# Substitutions in a minibinder against a Deinococcus DUF3349 protein

The starting design is an 89-residue helical minibinder that lays its third and fourth helices against a largely helical face of its target, a DUF3349 domain-containing protein from Deinococcus. All structures and binding effects described here are computed rather than measured.

Target sequence: MTDPSTDALPDELKNGAQWLRHVFPDGIPEQQYHALLAVLDPEFSDRQLARLIAHVTGRDYAYVLNDLYRIQATLPADLDLEPVRQHLNNQGFPDALDADGSHAKSSLQHPHHGRDR

Starting design: SFIAFFEEIEEVLGPEDFEELKERYKEKFKNAGSSGFYDYLKLLQRAFGNLDPDDPEQNKRDLKAFLELNPELLAFVIQEAEKEAEEEQ

The predicted pose of the binder on its target:
């Protein structure tokens, strides 16, 4: 039996799902869930992010979407995003979400220059 | 406007489902708090910003679930729409 909502994950979200499972092999810790939504928010539409997180965590899509709306509307001042952001950055966020970002050979942001042509 | 939010809820859910939600939560709304008017407005704007005219069935599922999870928000929409209607009429 297949749930149409879980089988309809678009191709562009499949890489994100695989990456998130790699970053959180034991699952997303409950205490980091809301911070994760806040950190990922700029990279996805609300429905895309809700589908992605529901797929990875097994949470109900509607509950994830609701959590996302509430975080965006009322981001608590005491919600600490930095542990999640740092963890994701160590795993290549946000470039790791792009399927074709793999040839960024020097991810070092060299401050002296990078002359583009 | 909150009249616009009210009308869009009815359009998306249909009048029967909207009336059912209003009746289901009628007594719970009598003591609805006054916390966070601006937060409620932001929440409504995000939820309605996600409606996709090409997917009306998903819109109905998403909006119905959203209002079931946030019954105080439904009360807020109804109250503010009534205030707007009184001010205009």
């Amino acid at each position: 039996m297949t749930d149409p909502s879980t089988d309809a994950l678009p191709d562009e979200l499949k890489n994100g799902a695989q990456w998130l499972r790699h970053v959180f092999p034991d699952g997303i810790p409950e205490q980091q869930y809301h911070a994760l939504l806040a950190v990922l928010d700029p990279e996805f539409s609300d429905r895309q992010l809700a589908r992605l997180i529901a797929h990875v965590t097994g949470r109900d899509y509607a509950y994830v979407l609701n959590d996302l709306y509430r975080i965006q509307a009322t981001l608590p001042a005491d919600l600490d995003l930095e542990p999640v952001r740092q963890h994701l950055n160590n795993q290549g966020f946000p470039d790791a979400l792009d399927a074709d970002g793999s040839h960024a050979k020097s991810s070092l942001q060299h401050p002296h220059h990078g002359r583009d042509r | 406007s909150f009249i616009a939010f009210f009308e869009e809820i009815e359009e998306v859910l249909g009048p029967e489902d909207f009336e059912e939600l209003k009746e289901r939560y009628k007594e719970k709304f009598k003591n609805a708090g006054s916390s966070g008017f601006y937060d409620y407005l932001k929440l409504l704007q995000r939820a309605f910003g996600n409606l996709d005219p090409d997917d009306p069935e998903q819109n109905k599922r998403d909006l119905k679930a959203f209002l079931e999870l946030n019954p105080e928000l439904l009360a807020f929409v109804i109250q503010e729409a009534e205030k707007e209607a009184e001010e205009e009429q």

Target Y69 lies at the centre of the site, surrounded by binder L43, R46, A47 and N50 from helix 3 and F66 from helix 4. Binder R46 and N50 also make polar contacts with target D46, while binder D39 and K42 rest against target T74 and A73, respectively. On helix 4, binder D62 forms a salt bridge with target R47. In the following loop, binder N70 hydrogen bonds to target N66 and R70.

## The contact faces of helices 3 and 4

If the combination of R46L, A47L and Q58N is tested, it is expected to come out far behind the starting design. In the original, binder R46 pairs with target D46 and hydrogen bonds to target Q72, binder A47 touches target Y69, and binder Q58 lies against target R47. The candidate cannot be placed reliably on the target, so its contacts are unknown. Lost charge or crowding near target Y69 could contribute, but no substitution can be singled out.

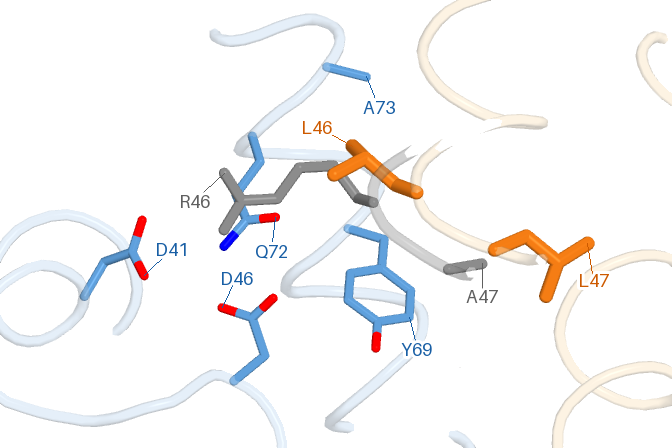
Binder R46L and A47L near target D46, Y69 and Q72, with old side chains in gray, new ones in orange and target residues in blue. Dashes in these pictures mark polar contacts in a single prediction; only those that persist from model to model count as bonds in the text.

The predicted affinity conferred by D39E, D62E and L69A trails that of the starting design by a wide margin. Originally, binder D39 touches target T74, binder D62 engages target R47, Y61 and L65, and binder L69 covers target Y63 and N66. Longer acids may misplace their charges, and alanine offers less packing surface, but with no dependable model of this complex these remain conjectures. The starting design is retained.

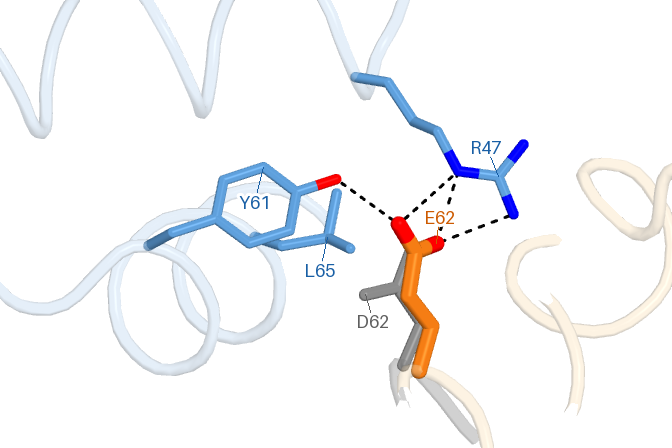
Binder D62E beside target R47, Y61 and L65.

## Packing around target Y69 and A62

Consider L43M, which is predicted to improve binding over the starting design. Leucine at this helix 3 position contacts target Y69, R70 and A73, and methionine keeps only Y69 and R70. Binder N50 also stops packing against target Y69, and binder N70 loses its hydrogen bond to target R70. These losses do not explain the gain, although a flexible, unbranched side chain may fit more comfortably here. This candidate becomes the best design so far.

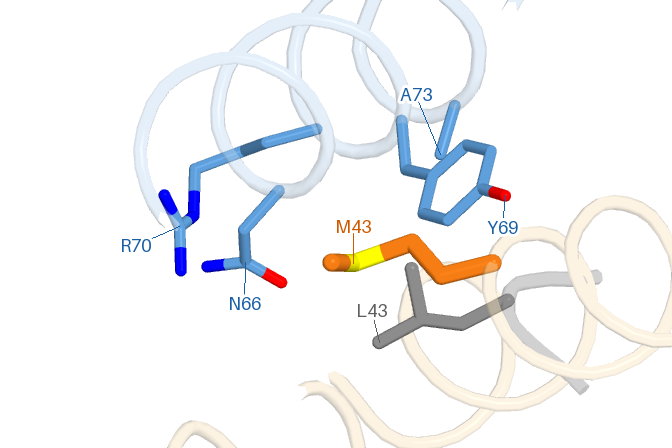
Binder L43M among target Y69, R70 and A73, with the old binder superimposed on the new pose.

Our calculations indicate that adding F66L is roughly neutral toward complex formation. Leucine on helix 4 meets target Y69 as phenylalanine does, suggesting that this contact needs hydrophobic surface more than an aromatic ring. Target R70 gains a hydrogen bond from binder N70 and a salt bridge with binder E72, with no evident net benefit. Binder F66 stays.

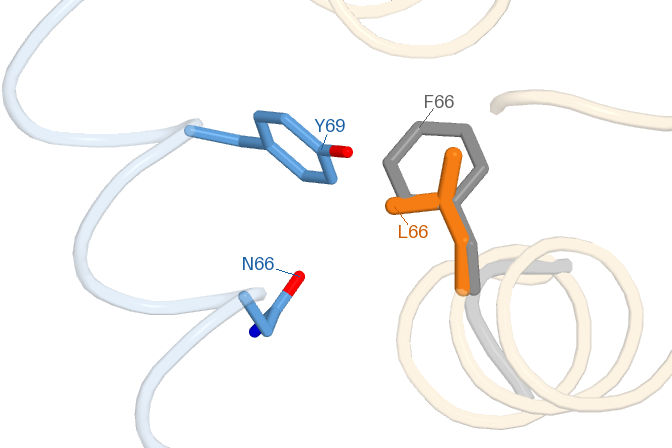
Binder F66L beside target N66 and Y69.

From what the model says, F66Y likely diminishes binding greatly relative to the best design so far. The ring still meets target Y69 and now reaches target N66, while binder N50 and N70 recover their earlier contacts. However, binder M43 loses target Y69, and binder K42 loses a hydrogen bond to the backbone of target A73. The added hydroxyl may be costly to bury or may disturb the neighbouring packing. The substitution is dropped.

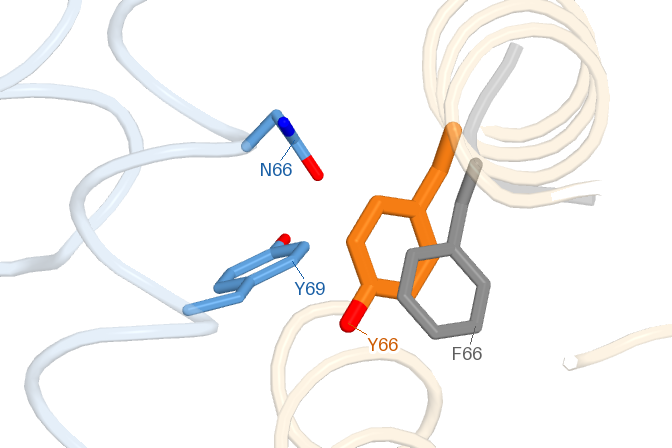
Binder F66Y beside target N66 and Y69.

Provided A65N is the only change, the binder's hold on the target is expected to stay about the same. Alanine on helix 4 only grazes target A62, whereas asparagine sits against it, and binder Q58 gains a hydrogen bond to target R51. Such peripheral contacts may do little more than replace interactions with water. The best design so far keeps A65.

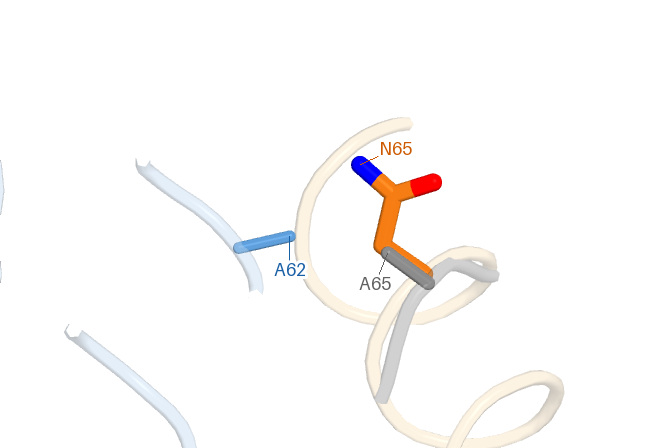
Binder A65N next to target A62.

If M43W is tested, it is predicted to fall far behind the best design so far. Methionine spans target Y69 and R70, whereas tryptophan contacts target R70 and A73 and leaves Y69. Binder N50 regains packing against that tyrosine, but binder K42 loses its bond to the target A73 backbone. The resemblance to F66Y suggests that extra bulk here unsettles helix 3. Methionine is retained.

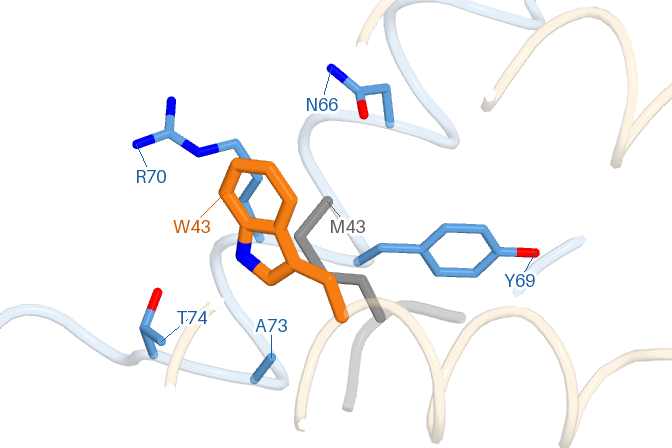
Binder M43W among target Y69, R70, A73 and T74.

## Polar contacts on helix 3 and the loop after helix 4

The computed affinity conferred by N70M trails that of the best design so far. The loop asparagine hydrogen bonds to target N66, and methionine exchanges that bond for packing against target R70. A nonpolar contact appears to be an inadequate replacement for the amide's interaction, and the candidate is set aside.

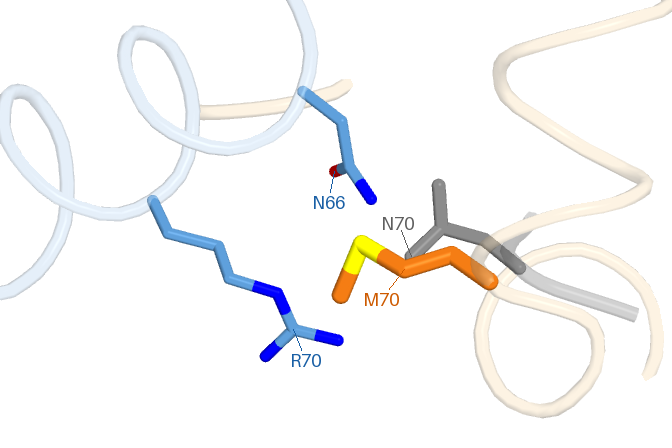
Binder N70M near target N66 and R70.

Consider R46W, N50E and Q58E, which together are predicted to worsen binding severely. Binder R46 forms salt bridges with target D41 and D46 and contacts target Y69 and Q72, but tryptophan retains only packing against Q72. Binder E50 loses the asparagine's hydrogen bonds to target D46 and Y69 and puts a negative charge beside that aspartate. Binder E58 gains a salt bridge with target R51, although binder R61 now brings a like charge close to it. Repulsion at target D46 is a plausible contributor, but is not isolated. None of the substitutions is kept.

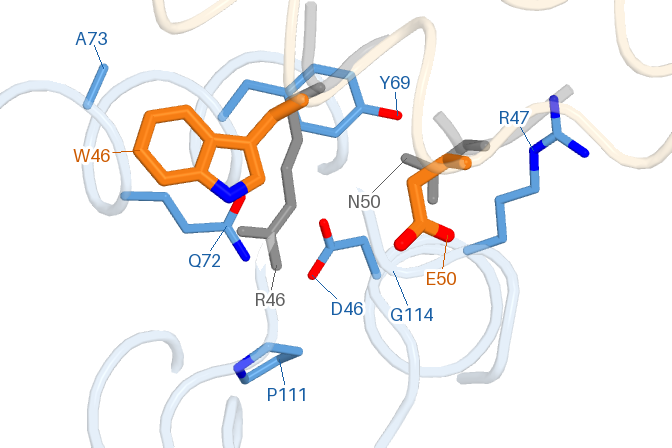
Binder R46W and N50E near target D46, R47, Y69 and Q72.

Our calculations indicate that D39N, K42Y and N50Y together strongly disfavor complex formation. Binder N39 still touches target T74, and binder Y42 rests on target A73 without the lysine's hydrogen bond to its backbone. Binder Y50 stays against target D46 but gives up the hydrogen bonds to target D46 and Y69. Binder R46 also loses its pairing with target D41. Aromatic bulk seems not to compensate for these polar interactions, though the individual effects cannot be separated. The best design so far is unchanged.

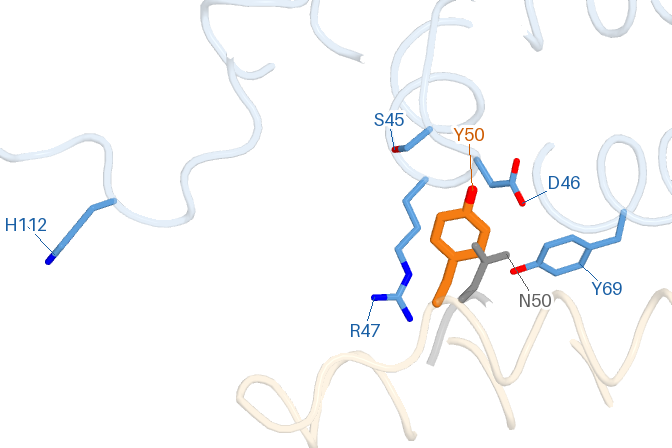
Binder N50Y near target D46, R47 and Y69.

From what the model says, N70T likely diminishes binding. The shorter, branched threonine only brushes target N66 and R70, and the salt bridge between binder R46 and target D41 disappears. Both threonine and methionine forfeit the hydrogen bond to target N66, which suggests that the reach and geometry of asparagine matter beyond simple polarity. Binder N70 stays.

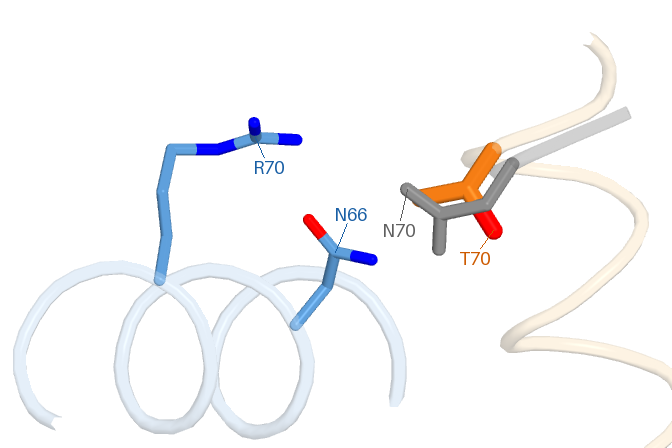
Binder N70T near target N66 and R70.

Provided R46I, L51F and L69V are all present, the binder's hold is expected to loosen sharply. Binder I46 lies against target Y69, Q72 and A73 but has none of arginine's charge or hydrogen bonding. Binder F51, like the loop leucine it replaces, scarcely reaches target R47. On helix 4, binder V69 keeps target Y63 and N66 but loses target A62. Lost charge and reduced packing could both contribute, and the candidate is dropped.

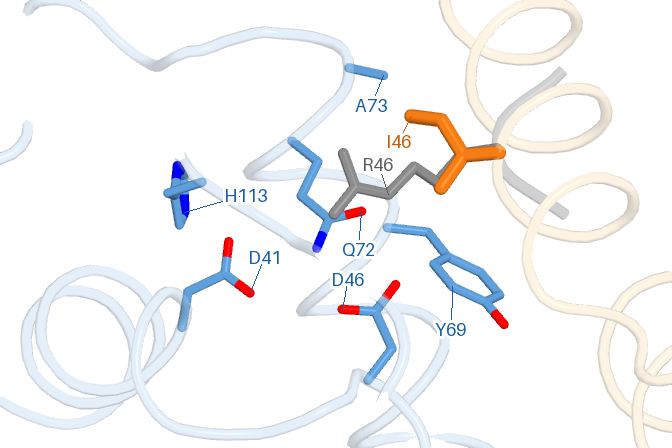
Binder R46I near target D41, D46, Y69, Q72 and A73.

If K42R is tested, it is predicted to come out about level with the best design so far. Both side chains rest on target A73 and hydrogen bond to its backbone, so either long, basic donor appears adequate. Lysine is retained.

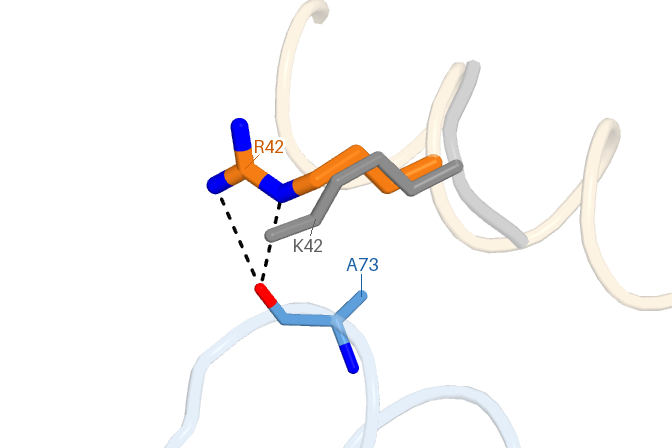
Binder K42R beside target A73.

## The supporting helices and the interface rim

The modelled affinity conferred by E10K and F29G exceeds that of the best design so far. These positions, on binder helices 1 and 2, make no persistent contact with the target before or after substitution. The only interface change is loss of the salt bridge between binder R46 and target D41, so the contacts do not explain the gain. An indirect effect through overall charge or helix packing is possible. Both substitutions are carried forward with L43M.

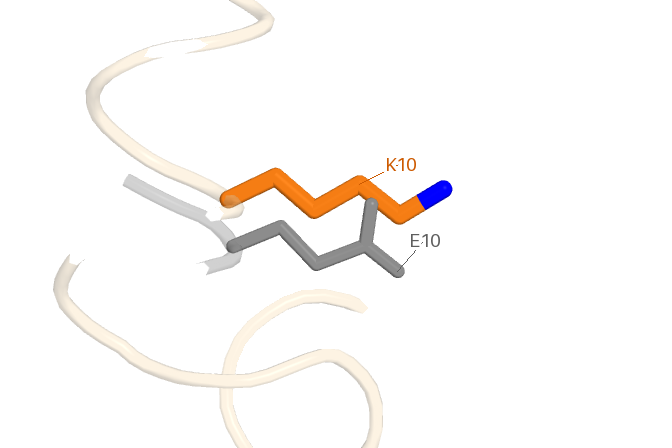
Binder E10K, with no target residue close enough to be drawn.

Consider G49A, which is expected to leave binding essentially alone. Neither residue at this helix 3 position maintains contact with the target. Alanine generally favors helices more than glycine does, but no advantage emerges here, and glycine stays.

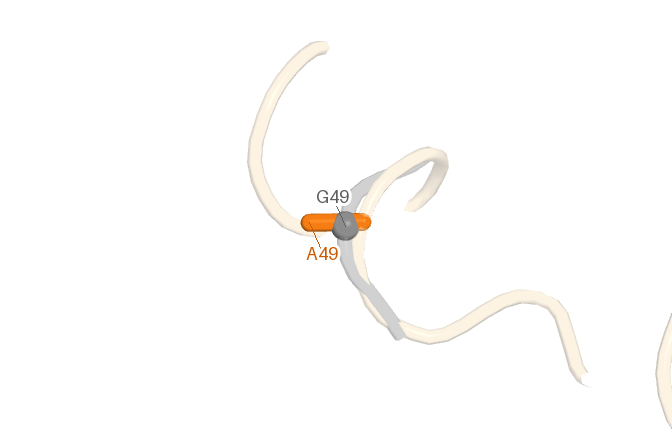
Binder G49A, with no target residue near enough to be shown.

Our calculations indicate that G36E, D39I and Y40L together favor complex formation relative to the best design so far. All lie early in helix 3. Binder E36 forms a salt bridge with target R70 where glycine makes no lasting contact, and binder I39 takes over the aspartate's packing against target T74. Binder L40 just reaches target R70, whereas the tyrosine has no regular partner on the target. Binder R46 also comes near the like charge of target K105. The new ion pair and a nonpolar neighbour for the threonine methyl group are plausible benefits, though neither is isolated. The whole set is carried forward.

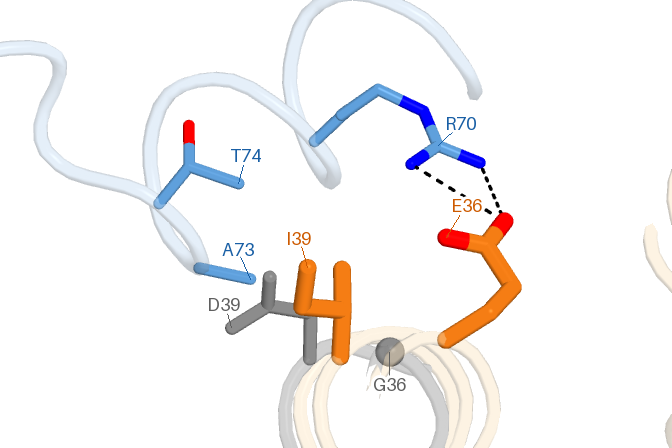
Binder D39I and G36E near target R70, A73 and T74.

From what the model says, R46K likely has little effect on binding. Lysine keeps the packing against target Y69 and Q72 but loses the salt bridge to target D46 and the hydrogen bond to target Q72. It also avoids the close approach to target K105. These changes may offset one another, or a long, basic side chain may suffice without those particular bonds. Arginine is retained.

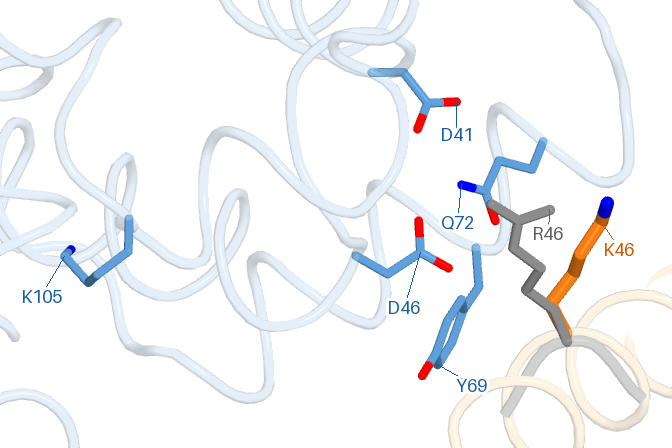
Binder R46K near target D46, Y69, Q72 and K105.

## The whole interface

The best design overall carries E10K, F29G, G36E, D39I, Y40L and L43M. It is predicted to bind far better than the starting design, and its interface is modelled with confidence.

Final design: SFIAFFEEIKEVLGPEDFEELKERYKEKGKNAGSSEFYILLKMLQRAFGNLDPDDPEQNKRDLKAFLELNPELLAFVIQEAEKEAEEEQ

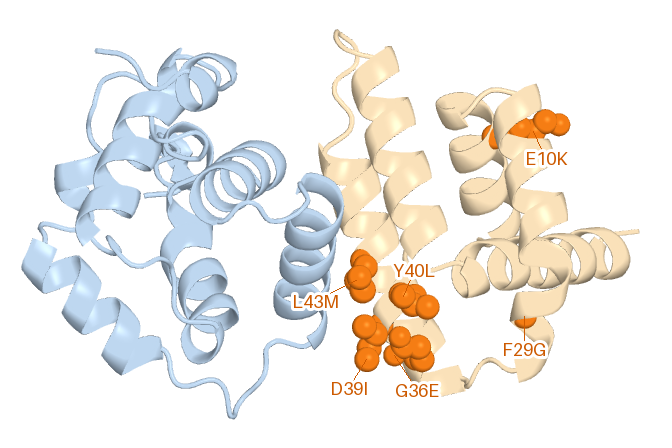
The final complex, with the target in pale blue, the binder in pale orange and side chains that differ from the start as orange spheres.

The predictions favor a closely fitted hydrophobic surround for target Y69. Methionine is preferred at binder position 43, and phenylalanine or leucine serves at 66, with binder A47 alongside and binder L69 covering target A62, Y63 and N66. The larger binder residues W43 and Y66 are each strongly disfavored.

Around this centre, the predictions favor asparagine at binder position 70, facing target N66, and accept lysine or arginine at binder positions 42 and 46. The favored designs also retain binder N50 against target D46 and Y69, and binder N59 and D62 against target R47, although 50 and 62 are varied only in combinations and 59 not at all. At the rim, binder E36, I39 and L40 are favored as a set, supplying an acid for target R70 and nonpolar surface for target T74. Binder K10 and G29 are favored as a pair, for reasons the contacts do not reveal.

Besides excess bulk near target Y69, the predictions argue against methionine or threonine at binder position 70. On the weaker evidence of combined substitutions, they also discourage hydrophobic residues at binder position 46, an acid or aromatic ring at 50, and smaller side chains at 69.